Researcher: The target is a protein of the ARD/ARD' family from Staphylococcus, possibly only one domain of it. The binder is a nanobody, numbered sequentially along the chain shown rather than by an antibody scheme.

Target: MKLYYYNRKKETDNLNLISKILSEYGINSGKFDLKKTEYSVLDNSLPENTRIDLMDSYKNLERNFSNLNGFRRDLVILTKDFKYTNFILDKFSPIHFHFENEYWYLLDGKCEFGFLLNDGNKILVTLEKGEFLQVPECAWQWFDLTEDKNMAAIRYFYKTEKSPTKIEIDIG

Starting nanobody: QVQLVESGGGLVQAEGSLRLSCLVSGDTFDTSILGWYRQAPGKQREFVARIYGDGTAYYADSVRGRFTISKDNSKKTLYLQMGSLQPEDTAVYYCRLYDSGGYWGQGTQVTVSS

Predicted structure:
Amino acid sequence: MKLYYYNRKKETDNLNLISKILSEYGINSGKFDLKKTEYSVLDNSLPENTRIDLMDSYKNLERNFSNLNGFRRDLVILTKDFKYTNFILDKFSPIHFHFENEYWYLLDGKCEFGFLLNDGNKILVTLEKGEFLQVPECAWQWFDLTEDKNMAAIRYFYKTEKSPTKIEIDIG
Amino acid sequence: QVQLVESGGGLVQAEGSLRLSCLVSGDTFDTSILGWYRQAPGKQREFVARIYGDGTAYYADSVRGRFTISKDNSKKTLYLQMGSLQPEDTAVYYCRLYDSGGYWGQGTQVTVSS
């Protein structure tokens, strides 16, 4: 995991420091144990039953969310050869926010989360294989892939009682 | 708002050189992460290089050692110095700003002939 601090032009890869900084903004992060598979999790052609079995193999993580309001899960696989990857990136790379809380558990690859923090500071978090990141409800964010343009993640969603309609805003 | 304008594309022979420029409007140039991407015909857009606010640079494996990303904060201009160009470098080259979202230029065509 890397954290780039825009306002200071500075990055760190110290996981304990990153976790401490993010937690002060209400953003949880950490590591988790990867399950071994006989197939690549970066394969966009995985059958639906295989996708379900993959998600079910992480039941120990799912229990943290499965009894929360509005719980749902999905599996996201984005690769350079997938025909919808650029469409998805063009949609989520502008600044936006969600009314749901999200947890991203990266099974393989890398991705980037930008945050506009409540104190006006901006950060970029690089999420890597075997790491998780909370994306809090109502956090101003942008999303992209790294230079390798591949990732696979399990996502867990839950809502609070005040989860309103999603709004996207361009901060120019 | 933020606008990005690429220039410096053209036709060049193999083993030749080009320098791309990207003029960036806006007040976050100095602190932002800036990058170059390219799209060859029939392919998806791919990463070429990026530069962080402190000047740290990263490159795709396919261009490392041949291309150099740089910036001039006073001119608000991003550069890509391309050397040892090959026909597979033929693409539309886009500049990008990673500040509060994804801002892209319109692109500049680079064509490398054998």

How does the starting design sit?

Modeller: A structure prediction model produced both the poses and the binding outcomes discussed here; none of them is a measurement. In the starting pose, all three CDRs lie against the target. In CDR1, I33 packs on target residues Y4 and Y6, while the backbone of T31 hydrogen-bonds to Y4. In CDR2, Y52 packs on Y4, the backbone of G53 also bonds to Y4, D54 lies against K9, Y58 hydrogen-bonds to E11, and R50 forms a salt bridge with E112. In CDR3, R96 pairs with D144 and D99 with K122, S100 packs on W142, and the backbone of G102 bonds to that of S93. Framework residue F47 rests on E147.

Researcher: Trial 1 changes CDR3 with three mutations: R96T, Y98F and G101F. How does the trio compare with the starting design?

Modeller: It is predicted to bind much more weakly, so the start remains the working design. R96 had a salt bridge with target D144, Y98 a backbone hydrogen bond to Y6, and G101 only light contact around S93 to I95 and W142. The model finds no reliable placement for the variant. Threonine has no charge to pair with D144, which probably hurts, but the three effects can't be separated.

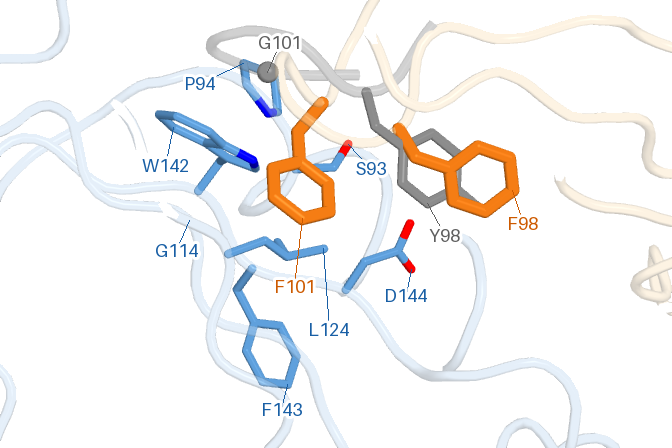
Y98F and G101F laid onto the earlier design's pose, near target residues S93, P94, L124, W142 and D144. Each close-up shows one of several predicted models, with close polar atoms joined by dashes; the description keeps to bonds found in a majority of the models.

Researcher: Trial 2 moves to CDR1 and CDR2, with T31V, G53E and Y58R. Does the working design give way?

Modeller: No, the trio is far inferior by the score. In the working design, T31 and G53 both reach target Y4 through their backbones, and Y58 hydrogen-bonds to E11. The variant has no trustworthy pose, so its replacement contacts are unknown. An arginine near E11 looks reasonable on charge alone, yet the combination fails, and the contacts don't say which mutation is responsible.

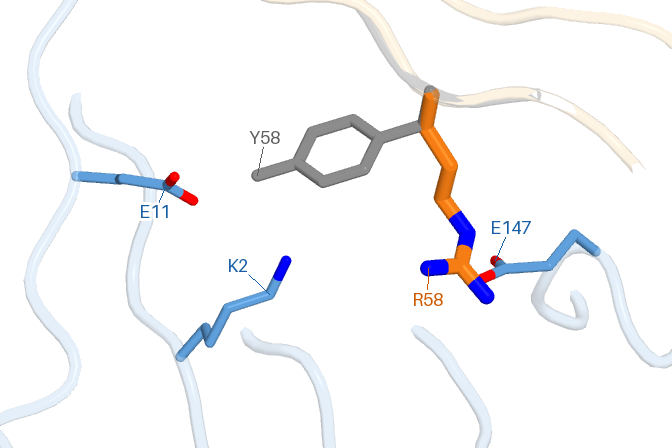
Y58R laid onto the earlier design's pose, with target residues K2, E11 and E147.

Researcher: Trial 3 combines T31D and G53S with S100L in CDR3. What happens to the interface?

Modeller: The modelled interface deteriorates badly, and the working design stays. T31 and G53 again start with their backbone bonds to target Y4, while S100 packs on W142. Leucine is larger and greasier than serine, but no dependable pose shows whether it uses that surface. The cause remains open among the three.

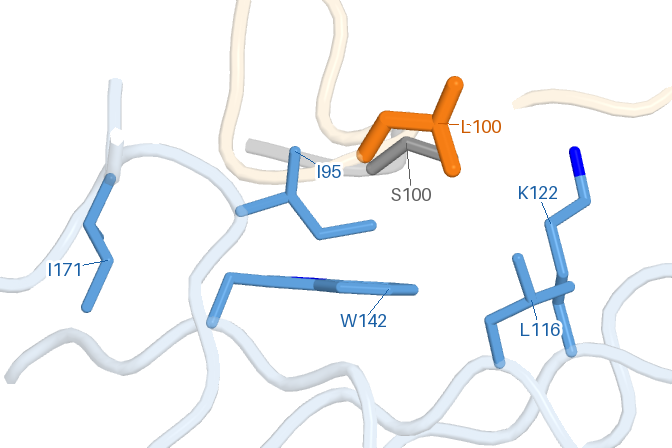
S100L near target residues I95, L116, K122, W142 and I171.

Researcher: Trial 4 replaces two acidic residues with serine: D30S in CDR1 and D54S in CDR2. Where does that leave the design?

Modeller: It is a far better predicted binder and becomes the working design. D30 had only grazed target K9; S30 hydrogen-bonds to it. D54 had packed on K9; S54 hydrogen-bonds to E11 instead. T31 also gains packing on Y6, although G102 loses its backbone bond with S93. Removing a negative charge beside acidic E11 may be part of the gain, but the two mutations came together and can't be ranked.

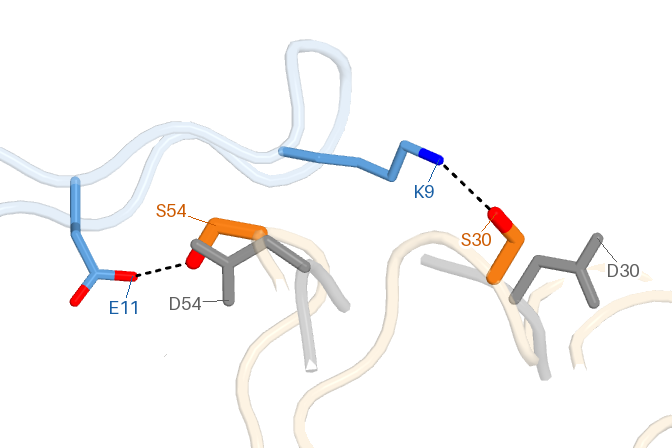
D30S and D54S, with target residues K9 and E11.

Researcher: Trial 5 is a single mutation at the tip of CDR3, S100Y. Is the larger side chain a better predicted binder?

Modeller: Yes, plainly better, and it is carried forward. S100 had packed only on target W142. Y100 packs on I95, K122 and W142, hydrogen-bonds to K122, and pairs its backbone with that of I95. Neighbouring Y98 gives up its backbone bond to Y6 and its packing on L124 and W142. The likely reason for the net gain is that a broad aromatic ring with a hydroxyl covers more of this surface than a small serine.

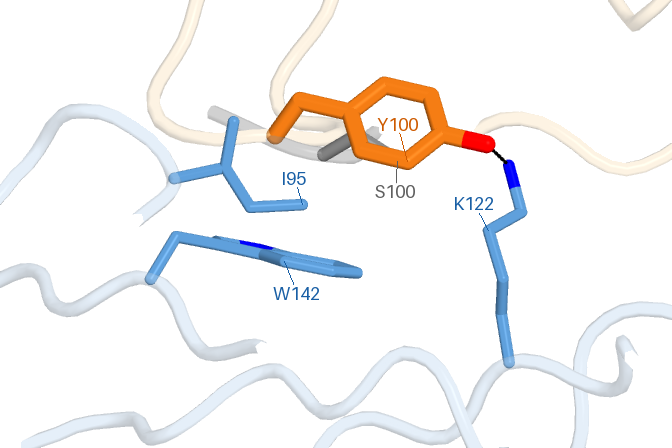
S100Y with target residues I95, K122 and W142.

Researcher: Trial 6 places three mutations in CDR2: Y52W, G53T and T56V. Does the working design hold?

Modeller: It holds; the variant is predicted to bind far more weakly. W52 still packs on target Y4 and adds L124, but loses E11. T53 bonds to Y4 through its side chain rather than its backbone. V56 loses T56's hydrogen bond to E11, as expected of a side chain without a polar group. In CDR1, S30 loses its bond to K9, and T31 trades its contacts with Y4 and Y6 for a backbone bond to K122. The blame can't be divided from this trial alone.

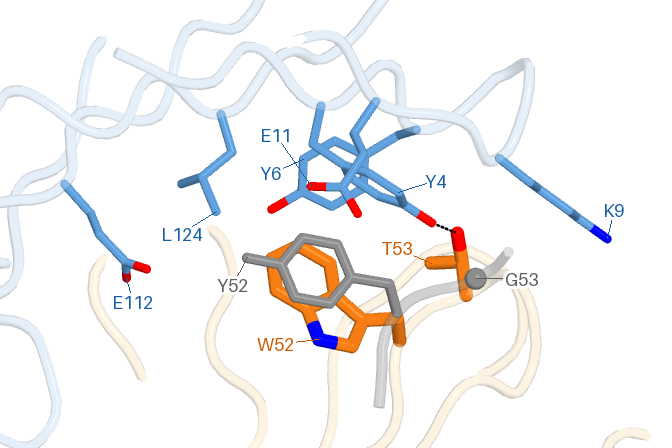
Y52W and G53T among target residues Y4, Y6, K9, E11 and L124.

Researcher: Trial 7 isolates position 30 in CDR1 with S30W. Can tryptophan replace the serine?

Modeller: Not according to the prediction: the mutant is far inferior by the score and is set aside. S30 hydrogen-bonds to target K9, whereas W30 makes only slight contact with it. Tryptophan is probably too bulky to reproduce what the small, polar serine does here.

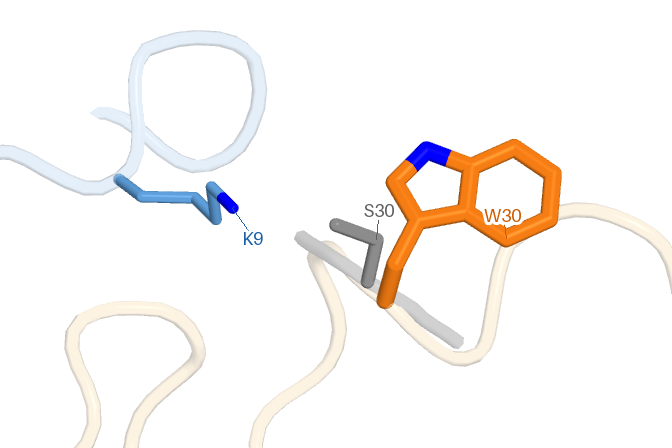
S30W beside target residue K9.

Researcher: Trial 8 pairs T31L in CDR1 with T56G in CDR2. How does the pair fare?

Modeller: It is predicted to bind more weakly, a plain loss though not among the largest, and the working design is kept. T31's backbone bond to target Y4 and its packing on Y6 disappear; L31 lies on N7 and K9 instead. G56 has no side chain to keep T56's hydrogen bond to E11. S54 shifts from E11 to a backbone bond with Y4 and packing on K9, and Y58 loses its bond to K2. Losing polar contacts with E11 may contribute, but the two mutations remain entangled.

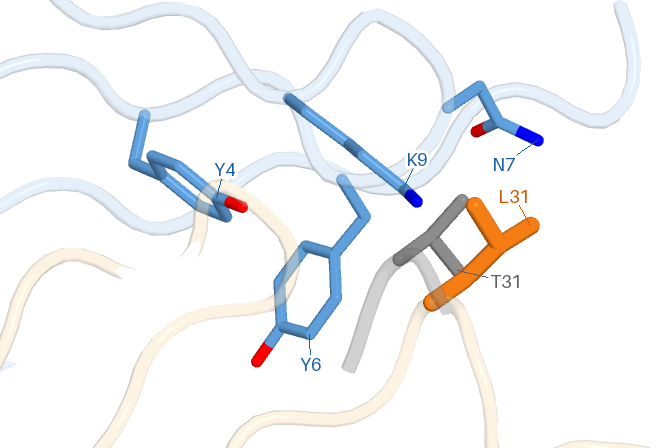
T31L near target residues Y4, Y6, N7 and K9.

Researcher: Trial 9 introduces two charges, T28R in CDR1 and Y98E in CDR3. What does the prediction say?

Modeller: The modelled interface deteriorates sharply, so neither mutation is kept. T28 only brushes target K122, and Y98 lightly touches W142 and D144. The variant's pose is too uncertain to read. Charge offers a plausible reason: arginine would approach a lysine, and glutamate an aspartate. Their separate effects are unknown.

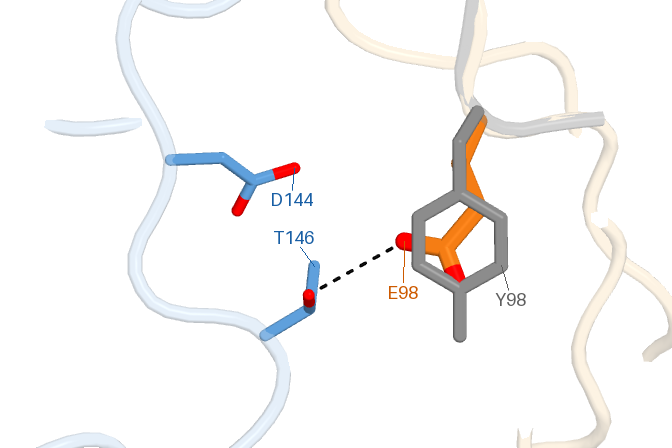
Y98E with target residues D144 and T146.

Researcher: Trial 10 turns to the centre of CDR2 with R50F and G53N. Is the working design displaced?

Modeller: No, the pair is a much poorer predicted binder. R50 holds a salt bridge with target E112, and G53 a backbone hydrogen bond to Y4. Phenylalanine can't replace the arginine's charge, a likely cost beside an acidic residue. G53N may also contribute, and without a firm pose the shares can't be assigned.

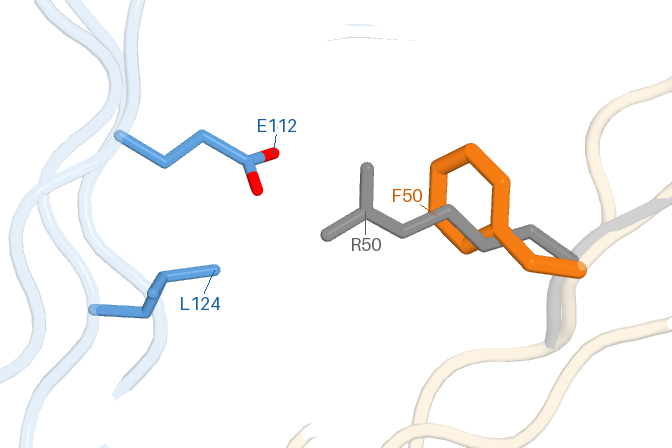
R50F laid onto the earlier design's pose, with target residues E112 and L124.

Researcher: Trial 11 combines T28D and S30A in CDR1 with D99G in CDR3. How does it compare?

Modeller: It is predicted to bind far more weakly, and the working design stands. D28 still only brushes target K122. A30 loses the hydrogen bond to K9, and G99 loses both the salt bridge with K122 and the packing on Y6. Y100's backbone bond to I95 goes too, while G101 gains one with S93. Removing the aspartate's charge probably matters, but this trial doesn't isolate it.

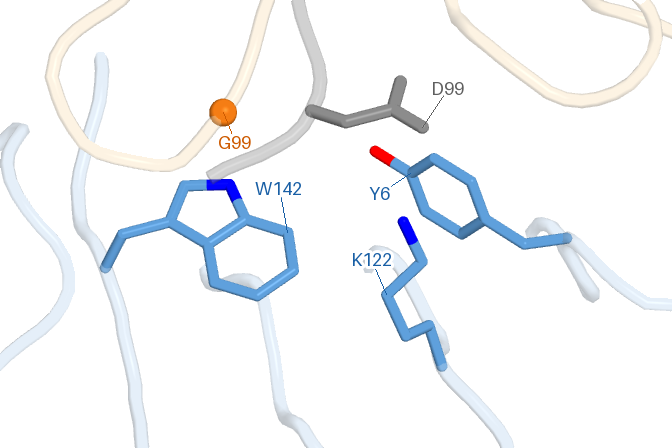
D99G near target residues Y6, K122 and W142.

Researcher: Trial 12 joins R50L in CDR2 to Y100F in CDR3. Does the interface tolerate both?

Modeller: The combination is far inferior by the score and isn't adopted. The arginine's salt bridge with target E112 has no counterpart in leucine. Phenylalanine keeps the aromatic ring of Y100 but lacks the hydroxyl that could hydrogen-bond to K122. The model can't place this variant reliably, so either loss, or both, could lie behind the result.

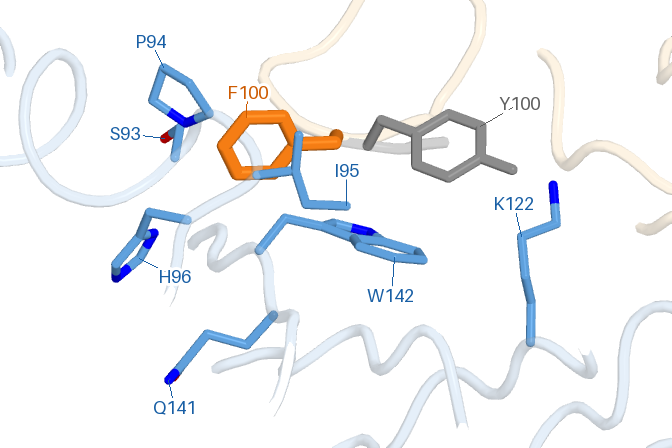
Y100F laid onto the earlier design's pose, with target residues I95, K122 and W142.

Researcher: Trial 13 tests G53T alone, the CDR2 mutation that was part of trial 6. What does it do by itself?

Modeller: It is a plainly poorer predicted binder, so G53 remains. Threonine's side chain bonds to target Y4 in place of the glycine's backbone. Around it, S30 loses K9, and T31 swaps its bond to Y4 and packing on Y6 for a backbone bond to K122. S54 gains a backbone bond to Y4, and framework Q44 one to the backbone of K80. The added side chain may disturb the neighbouring CDR1 contacts; in any case, the new bonds don't compensate.

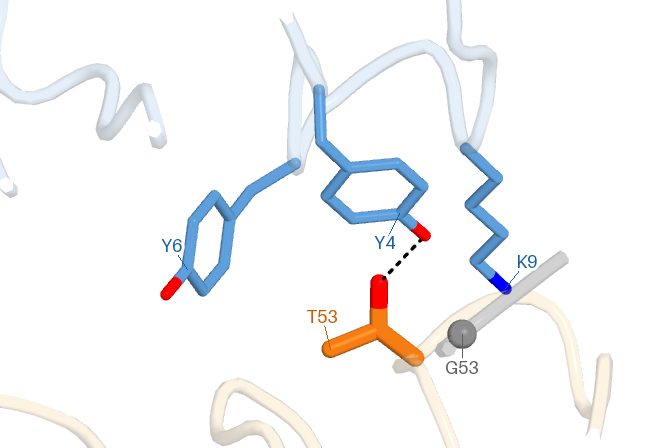
G53T with target residues Y4, Y6 and K9.

Researcher: Trial 14 is another single mutation, D99N in CDR3. Is the negative charge needed?

Modeller: The prediction suggests so: D99N is plainly inferior by the score. D99 has a salt bridge with target K122 and packs on Y6, while N99 only skims Y6, K122 and W142. Asparagine is similar in size but uncharged, so the lost charge is the simplest explanation. S30's bond to K9 also disappears, and Q44 gains one to the backbone of K80. The working design is unchanged.

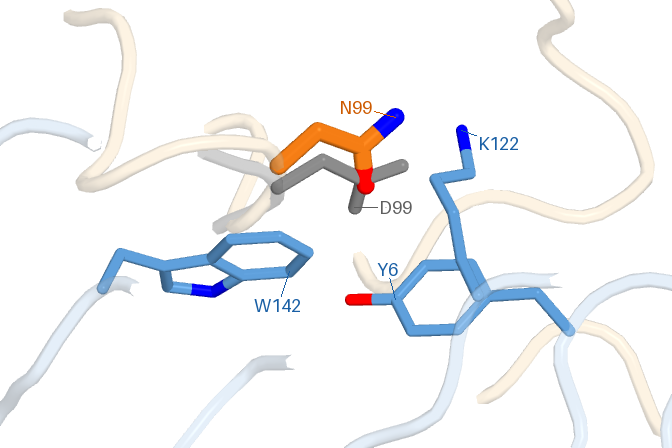
D99N with target residues Y6, K122 and W142.

Researcher: Trial 15 keeps the charge at position 99 with D99E, and adds Y52R and S54N in CDR2. Does that work?

Modeller: No, it is predicted to bind far more weakly. R52 gains a salt bridge with target E11, and R50 gains one with E147. N54 moves from E11 to K9. E99 packs on Y6 and W142 but has no salt bridge with K122, so negative charge alone doesn't ensure that contact. T31 loses its contacts with Y4, Y6 and K9. New charge pairs evidently don't rescue this combination, though no single mutation can be blamed.

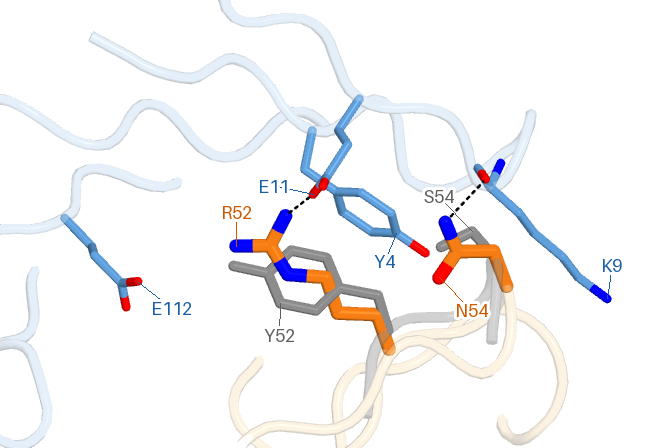
Y52R and S54N with target residues Y4, K9, E11 and E112.

Researcher: Trial 16 returns to Y52W, now with A57I and Y58N, all in CDR2. How does this set score?

Modeller: It is plainly superior by the score and becomes the working design. W52 packs on target K2, Y4 and L124, where Y52 had packed on Y4 and E11. N58 gives up Y58's hydrogen bond to K2 and only grazes E147. Position 57 has no steady target contact before or after. R50 adds a salt bridge with E147, and S54 adds packing on E11. The large aromatic surface of tryptophan may help, but the gain belongs to the set.

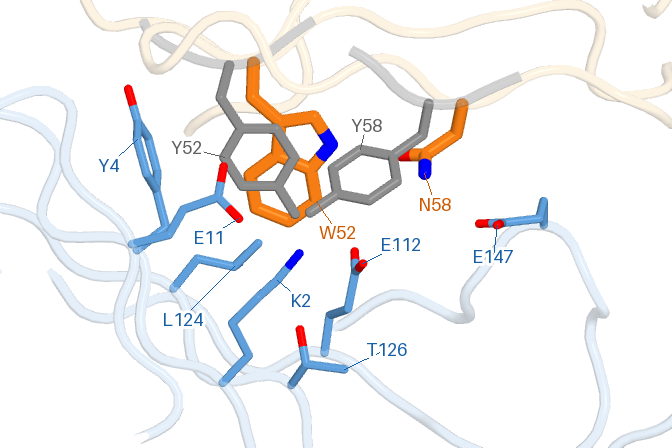
Y52W and Y58N near target residues K2, Y4, L124 and E147.

Researcher: Trial 17 applies S30P in CDR1 and G101T in CDR3 to this new working design. What follows?

Modeller: The interface is predicted to weaken greatly, and the mutations are dropped. P30 loses the hydrogen bond to target K9, consistent with proline's lack of a polar side chain. T101 stays near S93 and P94, with no firm contact, much like G101. Backbone bonds from R45 to K149 and from Y98 to Y6 appear but don't offset the loss. The two mutations aren't separated.

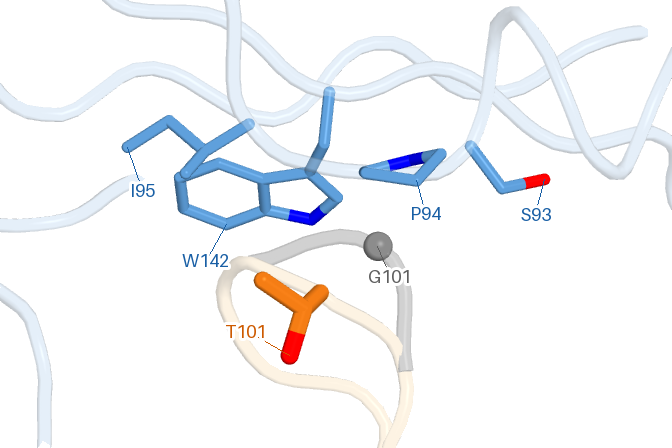
G101T with target residues S93, P94, I95 and W142.

Researcher: Trial 18 pairs T31V in CDR1 with G101L in CDR3. Does either position accept the extra hydrophobic character?

Modeller: Together they make a far poorer predicted binder, so the working design remains. V31 keeps T31's backbone bond to target Y4 and its packing on Y6 and K9. L101 only brushes I95. Elsewhere, S30 loses its bond to K9 and D99 its packing on Y6, while Y98 gains a backbone bond to Y6. These changes don't fully explain so large a drop.

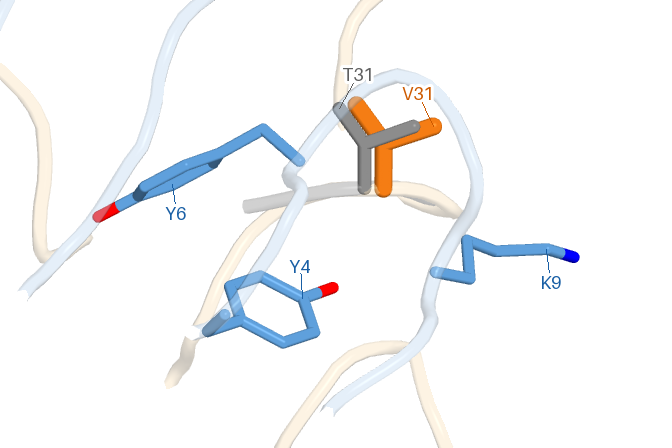
T31V with target residues Y4, Y6 and K9.

Researcher: Which design stands at the end, and what separates it from the start?

Modeller: The design from trial 16 is the overall best, and is predicted to bind far more tightly than the start. It carries D30S, Y52W, D54S, A57I, Y58N and S100Y.

Final nanobody: QVQLVESGGGLVQAEGSLRLSCLVSGDTFSTSILGWYRQAPGKQREFVARIWGSGTINYADSVRGRFTISKDNSKKTLYLQMGSLQPEDTAVYYCRLYDYGGYWGQGTQVTVSS

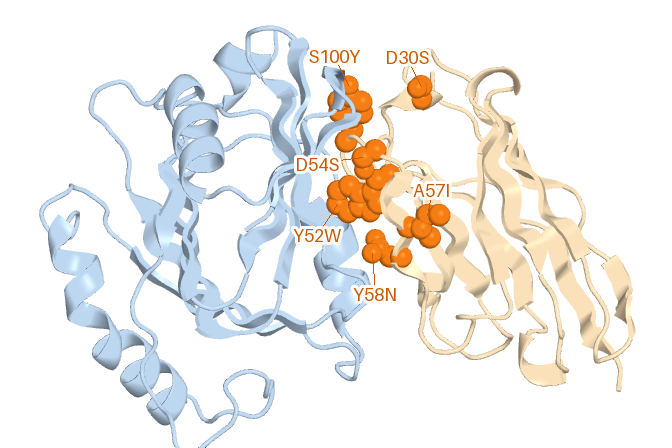
The whole final complex, with the target in pale blue, the binder in pale orange, and the side chains that differ from the start as orange spheres.

Researcher: What does this target want from a binder?

Modeller: The predictions favor matched charges at three binder positions. R50 faces target E112 and E147, R96 faces D144, and D99 faces K122. The evidence is clearest for D99, where asparagine alone is worse; replacements at R50 and R96 failed only in company. Glutamate at 99 also failed within a set, so aspartate is the safer choice.

Between the charges, they favor broad aromatic side chains. Y100 covers I95, K122 and W142, and its gain over serine is isolated. W52 lies over K2, Y4 and L124, but it succeeded in one set and failed in another, so its own contribution is uncertain. I33 packs on Y4 and Y6 throughout and was never varied.

Near K9 and E11, small polar residues look best. S30 bonds to K9, and tryptophan there is much worse by itself. S54 and T56 bond to E11, though their support comes from combined mutations. G53 should stay glycine: threonine alone weakens the prediction, and every other replacement sat in a losing set. T31 is also best left alone, with the same doubt about combinations.

What to avoid, then, is bulk at position 30, side chains added at 53, and loss of the charge at 99. Larger residues at G101 never appeared in a winning set, but were never tested alone. New contacts are not proof of improvement either: several losing variants gained hydrogen bonds or salt bridges while disturbing others.